# Side-chain recognition between a nanobody and a transcriptional regulator

The target, a transcriptional regulator from Alphaproteobacteria: MAAETNDLSDRALSIFSFAAYHHLISGQPISSVVRRDGSGHRADPEGAAEVESRGLATLSDDEITFTEPGVAFVEQVVAAIRQATGR

The starting nanobody, numbered sequentially along its chain: QVQLVESGGGLVQAGGSLRLSCAASGSISNADLMGWYRQAPGKQRELVAAIYGTGYTAYADSVKGRFTISRDNAKNTVYLQMNSLKPGDTAVYYCNLKQTVNREPEKYWGQGTQVTVSS

All structures and binding outcomes here were predicted by computer, not measured.

## Step 1

The binder received proline in place of Thr54 and methionine in place of Tyr59, both in CDR2. Thr54 had hydrogen-bonded to target His22 and touched Ile25, while Tyr59 had paired backbones with target Asp37.

After these substitutions, the binder was predicted to bind far more loosely, and the starting design remained the reference. No reliable pose emerged. Proline lacks a hydroxyl and constrains the backbone, which may have disturbed the loop, though methionine could share the blame.

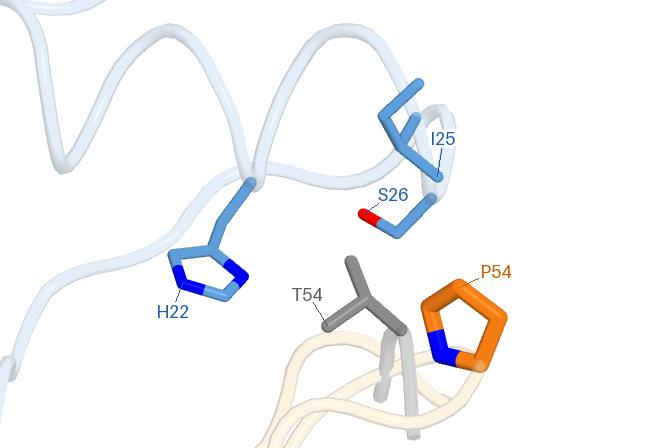
Proline in place of Thr54, overlaid on the earlier pose near target His22 and Ile25, with the old side chain gray, the new orange and target residues blue. Each close-up shows one of several predicted models, with close polar atoms joined by dashes; the text follows the consensus of the predictions, so the two can differ.

## Step 2

The binder took serine in place of Thr54, beside target His22, and tyrosine in place of Arg103. This CDR3 arginine had lain against target Val71 and Ala72 and formed a salt bridge with Glu75.

By the model's reckoning, the variant bound about as well as the reference, which was kept. Serine preserved the hydrogen bond, and tyrosine covered the same patch as arginine without the salt bridge, suggesting that this charge pair mattered little.

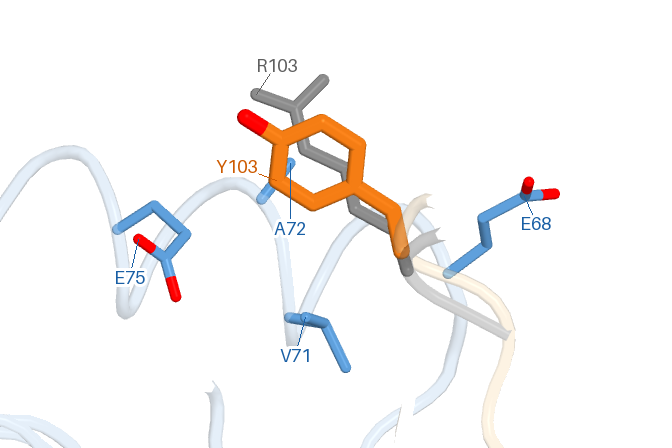
Tyrosine in place of Arg103, near target Val71, Ala72 and Glu75.

## Step 3

Serine in place of the binder's Thr54 was now paired with arginine in place of Glu104. Thr54 had contacted target His22 and Ile25, and Glu104 had rested against target Glu68, a like charge.

Carrying both, the binder formed a stronger predicted interaction and became the reference. Ser54 kept threonine's contacts, while Arg104 formed a salt bridge with Glu68. Turning repulsion into attraction was the likelier cause, although neither substitution was tested alone.

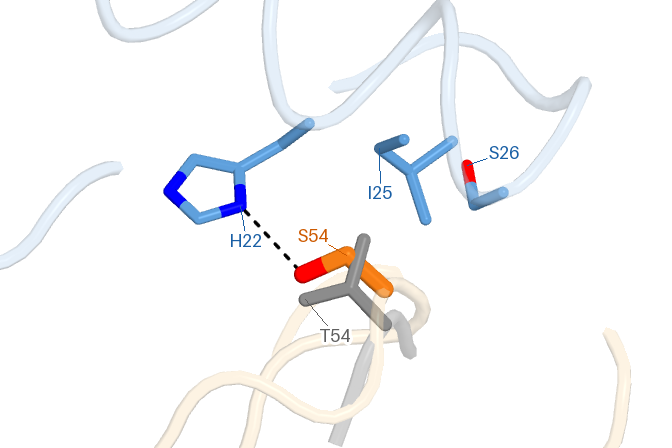
Serine in place of Thr54, near target His22 and Ile25.

## Step 4

The binder received proline in place of Ser29, whose CDR1 backbone had hydrogen-bonded to target Gln28, and glutamine in place of Arg103, which had reached from target Glu68 to Glu75.

After these substitutions, it was expected to bind about as before, and the reference stood. Pro29 made no lasting contact, Gln103 retained only Val71 and Ala72, and binder Pro105 shifted toward target Glu68 and Val71. The lost polar contacts seemed dispensable, or were offset by that shift.

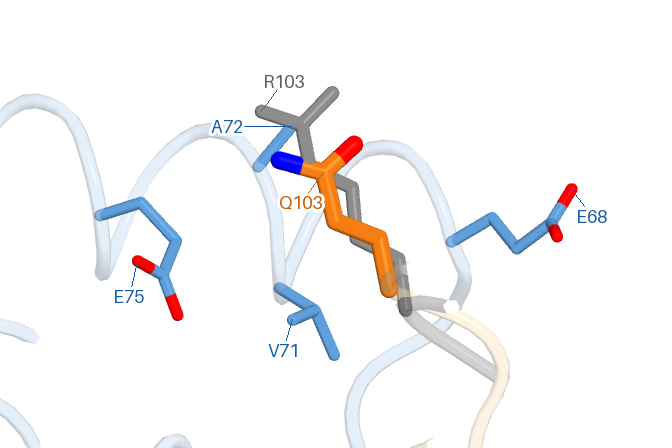
Glutamine in place of Arg103, near target Val71, Ala72 and Glu75.

## Step 5

The binder took tyrosine in place of Asp32 in CDR1 and tryptophan in place of Thr100 in CDR3. Both old residues had hydrogen-bonded to target Ser31, with aspartate also touching Ile30 and threonine Pro29.

The model judged this variant a weaker binder, and it was dropped. Both rings found contacts, tryptophan reaching target Val71, but the bonds to Ser31 vanished and binder Leu33 and Lys98 slipped off target Ser32. Two bulky residues may have crowded this loop.

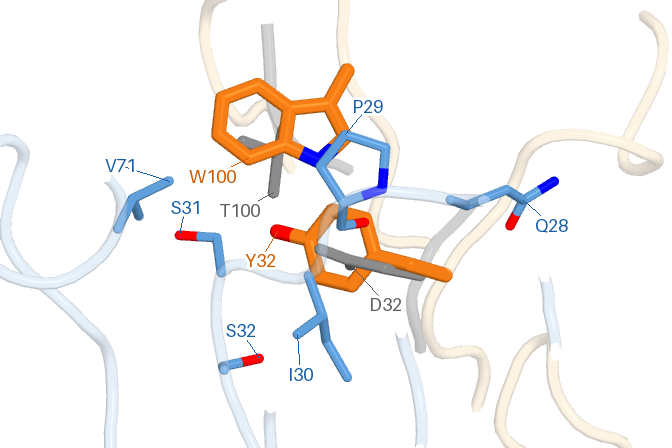
Tryptophan in place of Thr100 and tyrosine in place of Asp32, around target Pro29 to Ser32.

## Step 6

Proline went in place of the binder's Ala31, which had no lasting target contact, and arginine in place of Gly53, which had only grazed target Ser26.

The predicted interaction roughly matched that of the reference, which was retained. Pro31 stayed clear of the target, and Arg53 lay against Ser26 and Gln28. Binder Asp32 and Ser54 lost hydrogen bonds, however, perhaps cancelling any gain.

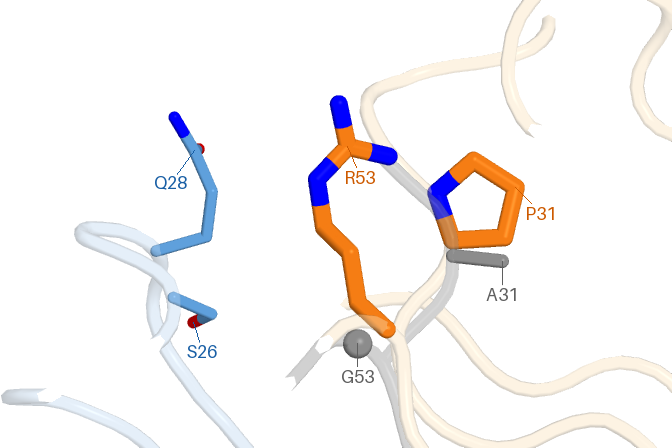
Arginine in place of Gly53 and proline in place of Ala31, with target Ser26 and Gln28.

## Step 7

The binder received methionine in place of Tyr52 and lysine in place of Arg103, the partner of target Glu75. In CDR2, Tyr52 had nestled among target Phe18, His22, Ile30, Val33 and Val34, hydrogen-bonding to the backbone of the last.

After these substitutions, the binder was predicted to bind more loosely and was set aside. Lysine kept the salt bridge, whereas methionine touched only His22 and Val33. Losing tyrosine's ring and hydroxyl was the more plausible cost.

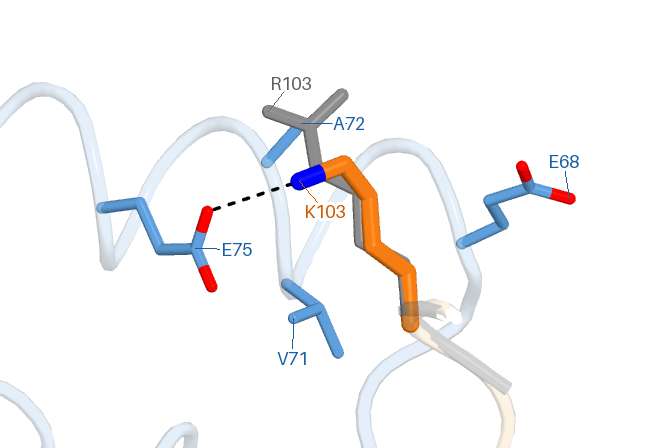
Lysine in place of Arg103, near target Glu68, Val71 and Glu75.

## Step 8

The binder took asparagine in place of Asp32, which had bonded to the target's Ser31 backbone, and valine in place of Tyr52, which had bonded to its Val34 backbone.

By the model's reckoning, this was a much weaker binder, with no dependable pose, and the reference stayed. Valine was probably too short to span tyrosine's site, though removing aspartate's charge may also have mattered.

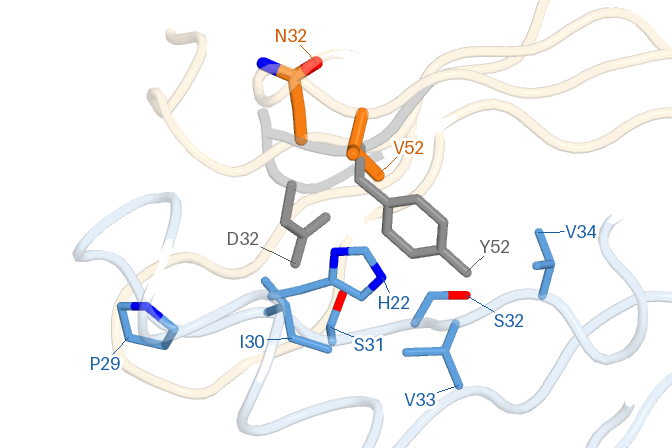
Valine in place of Tyr52 and asparagine in place of Asp32, near target His22, Ser31 and Val34.

## Step 9

CDR3 received valine in place of Thr100 and glutamate in place of Lys107. Thr100 had touched target Pro29 and hydrogen-bonded to Ser31, and Lys107 had hydrogen-bonded to target Thr65.

Carrying these, the binder formed a stronger predicted interaction and became the reference. Val100 nestled against target Pro29, Ile30, Ser31 and Val71, while binder Asp32 gained a bond to the Ser31 side chain. Glu107 sat near target Glu63, a seemingly unfavorable pairing. Valine's fit to a largely nonpolar patch was thus the readier explanation, though it was not isolated.

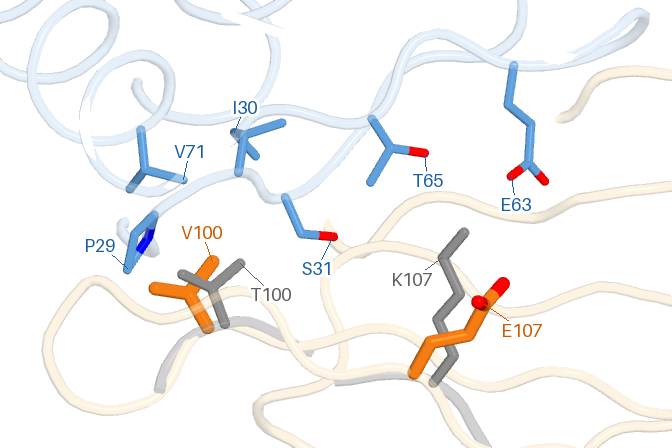
Valine in place of Thr100 and glutamate in place of Lys107, with target Pro29, Ile30, Glu63 and Val71.

## Step 10

The binder took tyrosine in place of Asp32, which had gripped target Ser31, and valine in place of Ser54, which had hydrogen-bonded to target His22.

After these substitutions, it was expected to bind far more loosely and was discarded. Tyr32 bonded to target Ser31 and Ser32, but binder Lys98 lost its contact with the latter. Val54, lacking a hydroxyl, left His22 for Ile25 and Ser26. Either disturbance could have been responsible.

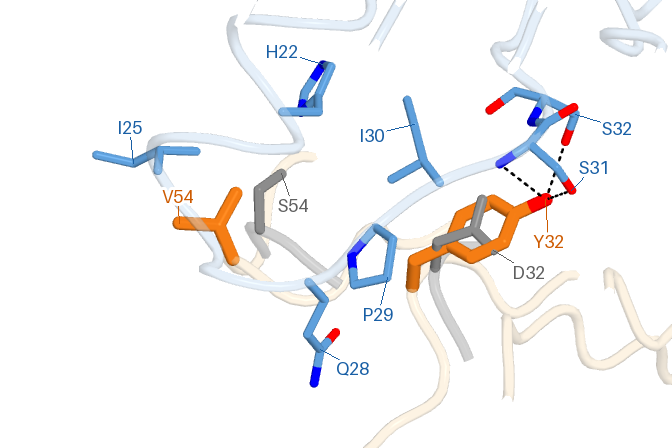
Tyrosine in place of Asp32 and valine in place of Ser54, near target His22, Ile25 and Ser31.

## Step 11

Valine went in place of the binder's Leu33, which had leaned on target Val34, and threonine in place of Ser54, the partner of target His22.

The model rated the variant about equal to the reference, which was kept. The shorter valine only brushed the target, apparently at little cost. Threonine preserved serine's contacts, suggesting that either small hydroxyl residue served.

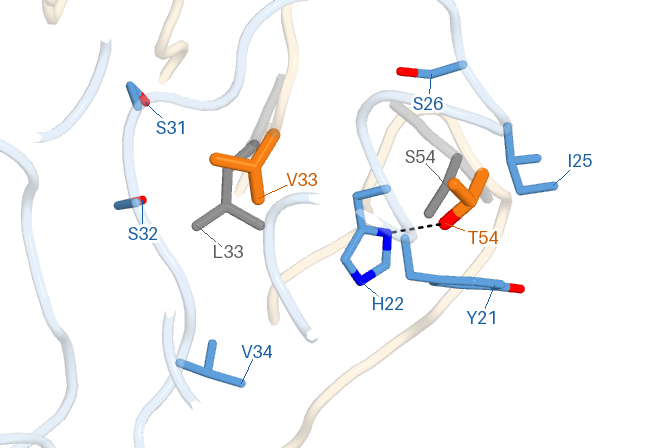
Threonine in place of Ser54 and valine in place of Leu33, near target His22, Ile25 and Val34.

## Step 12

The binder received tyrosine in place of Asp32 and threonine in place of Val100. Both old residues had touched target Ile30 and Ser31, and valine also Pro29 and Val71.

With these, the predicted interaction was much weaker, and the reference held. Thr100 formed hydrogen bonds but gave up Ile30 and Val71, while Tyr32 bonded to target Ser32 instead of Ser31. The new polar contacts apparently could not replace the earlier fit.

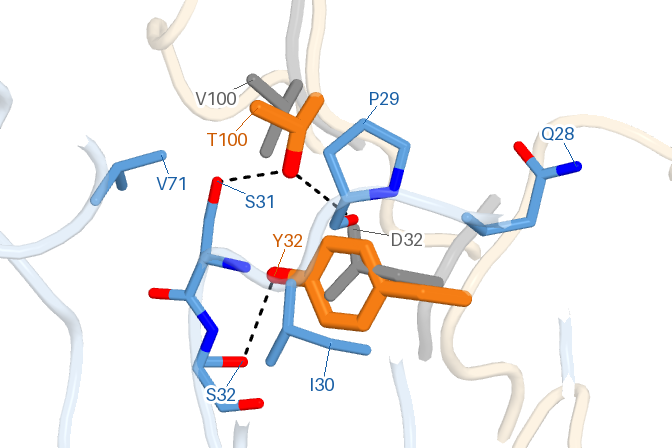
Tyrosine in place of Asp32 and threonine in place of Val100, near target Ile30, Ser31 and Val71.

## Step 13

Tyrosine in place of the binder's Asp32, at target Ser31, was combined with valine in place of Met34, a CDR1 residue without lasting target contact.

After these substitutions, the binder was predicted to bind far more loosely and was not retained. The new valine also stayed off the target. Tyr32 bonded to target Ser31 and Ser32, yet binder Ser54, Lys98 and Val100 lost contacts. As in its earlier appearances, tyrosine may have displaced its neighbors, although an internal effect of valine remained possible.

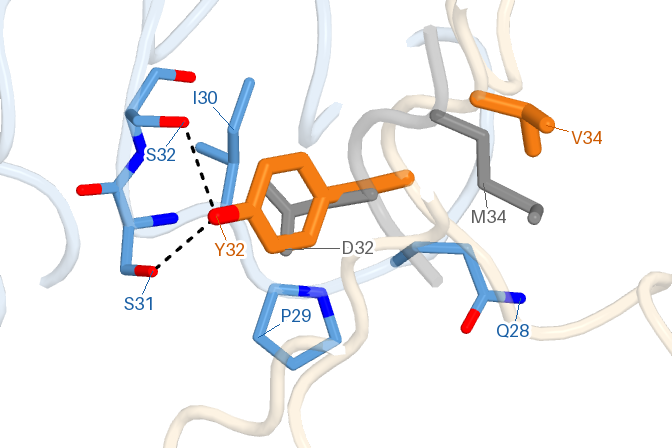
Tyrosine in place of Asp32 and valine in place of Met34, with target Ile30, Ser31 and Ser32.

## Step 14

The binder took asparagine in place of Val100, which had covered the target's Pro29 to Val71 patch, and glutamate in place of Arg104, which had paired with target Glu68.

By the model's reckoning, the variant was far weaker, leaving the reference unchanged. Asn100 touched only Pro29, and Glu104 again faced a like charge. Lost nonpolar contact and renewed repulsion probably both contributed.

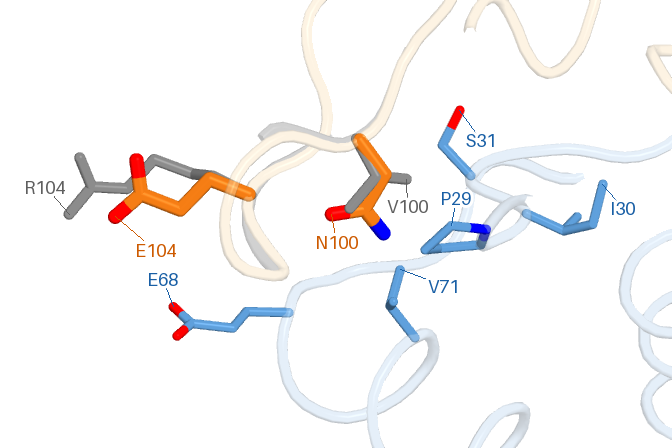
Asparagine in place of Val100 and glutamate in place of Arg104, near target Pro29, Glu68 and Val71.

## Step 15

The binder received glycine in place of Tyr59, the backbone partner of target Asp37, and tyrosine in place of Arg103, which by now only skimmed target Glu68 and Val71.

Its predicted interaction about matched that of the reference, which stayed. Tyr103 touched target Ala72, and binder Lys64 lost some contacts. Gly59 kept the bond to Asp37, which needed no side chain, making proline the likelier culprit in step 1.

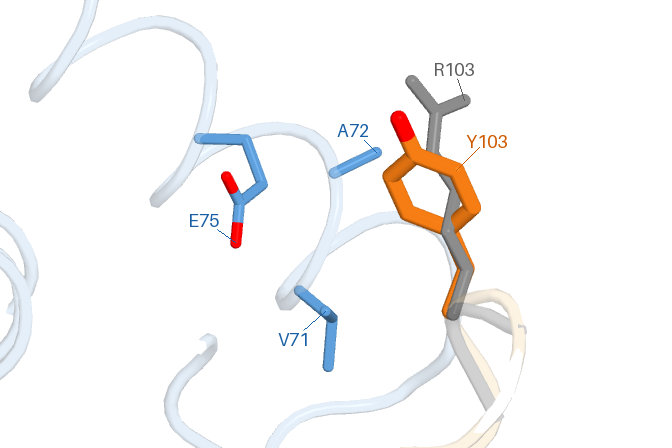
Tyrosine in place of Arg103, near target Val71 and Ala72.

## Step 16

Leucine went in place of the binder's Asp32, which had bonded to target Ser31, and histidine in place of the loosely engaged Arg103.

After these substitutions, the binder was expected to bind much more weakly and was dropped. His103 remained marginal, while Leu32 lay along target Gln28 to Ile30 without hydrogen bonds. Since position 103 had tolerated other residues, losing aspartate was the probable cause.

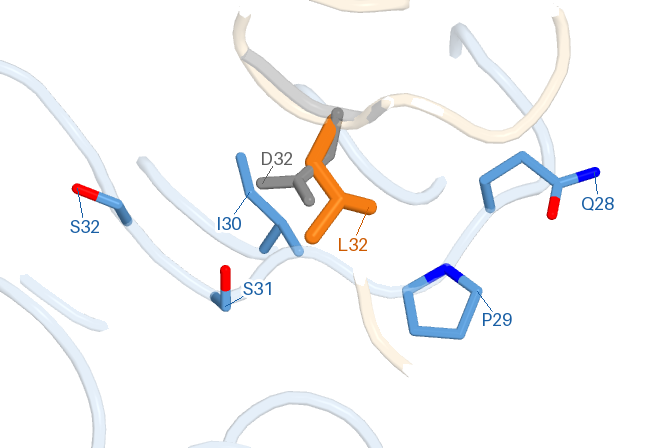
Leucine in place of Asp32, beside target Gln28 to Ser31.

## Step 17

CDR2 received tryptophan in place of Tyr52 and phenylalanine in place of Tyr56. Both tyrosines had rested on target His22, the first hydrogen-bonding to the Val34 backbone and the second to Asp37.

The model judged this a far weaker binder, with no trustworthy pose, and the reference remained. Both hydroxyls were gone, and tryptophan may have been too large, but these effects could not be separated.

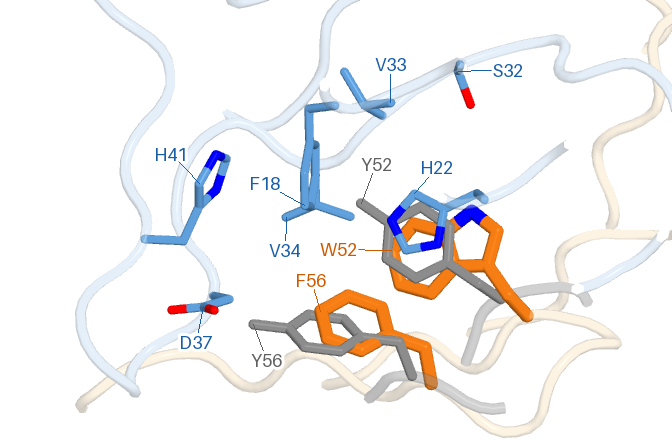
Tryptophan in place of Tyr52 and phenylalanine in place of Tyr56, overlaid on the earlier pose near target His22, Val34 and Asp37.

## What the predictions favored

The best design, from step 9, carried Ser54, Val100, Arg104 and Glu107. It had a confidently modelled interface and was predicted to bind far better than the starting nanobody.

Its sequence: QVQLVESGGGLVQAGGSLRLSCAASGSISNADLMGWYRQAPGKQRELVAAIYGSGYTAYADSVKGRFTISRDNAKNTVYLQMNSLKPGDTAVYYCNLKQVVNRRPEEYWGQGTQVTVSS

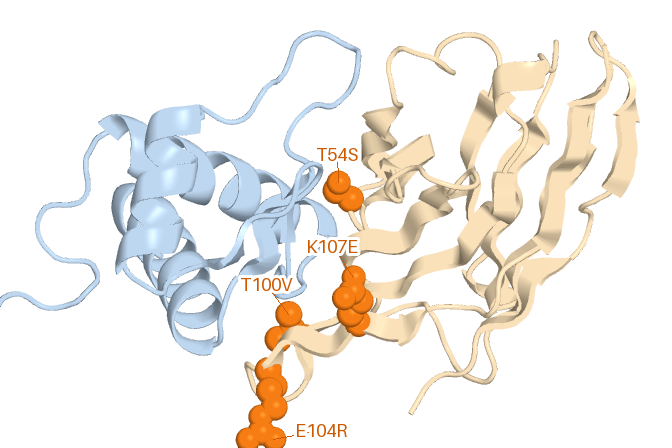
The final complex, with the target pale blue, the binder pale orange and side chains that differ from the start as orange spheres.

The predictions favored a compact nonpolar residue at binder position 100, against target Pro29, Ile30 and Val71, and a positive charge at 104, opposite Glu68. In CDR2 they favored tyrosines at 52 and 56, bonding to target Val34 and Asp37, and serine or threonine at 54 for His22. Aspartate at 32 suited target Ser31: every variant lacking it fared worse, though each carried a second substitution. Binder Tyr37 and Lys98 engaged target Glu63 but were never varied.

Binder positions 59 and 103 appeared tolerant, and Glu107 had no evident benefit of its own. The combinations to avoid included those with bulky residues at 32 or 100, proline or valine at 54, a replacement for Tyr52, or an acid facing target Glu68.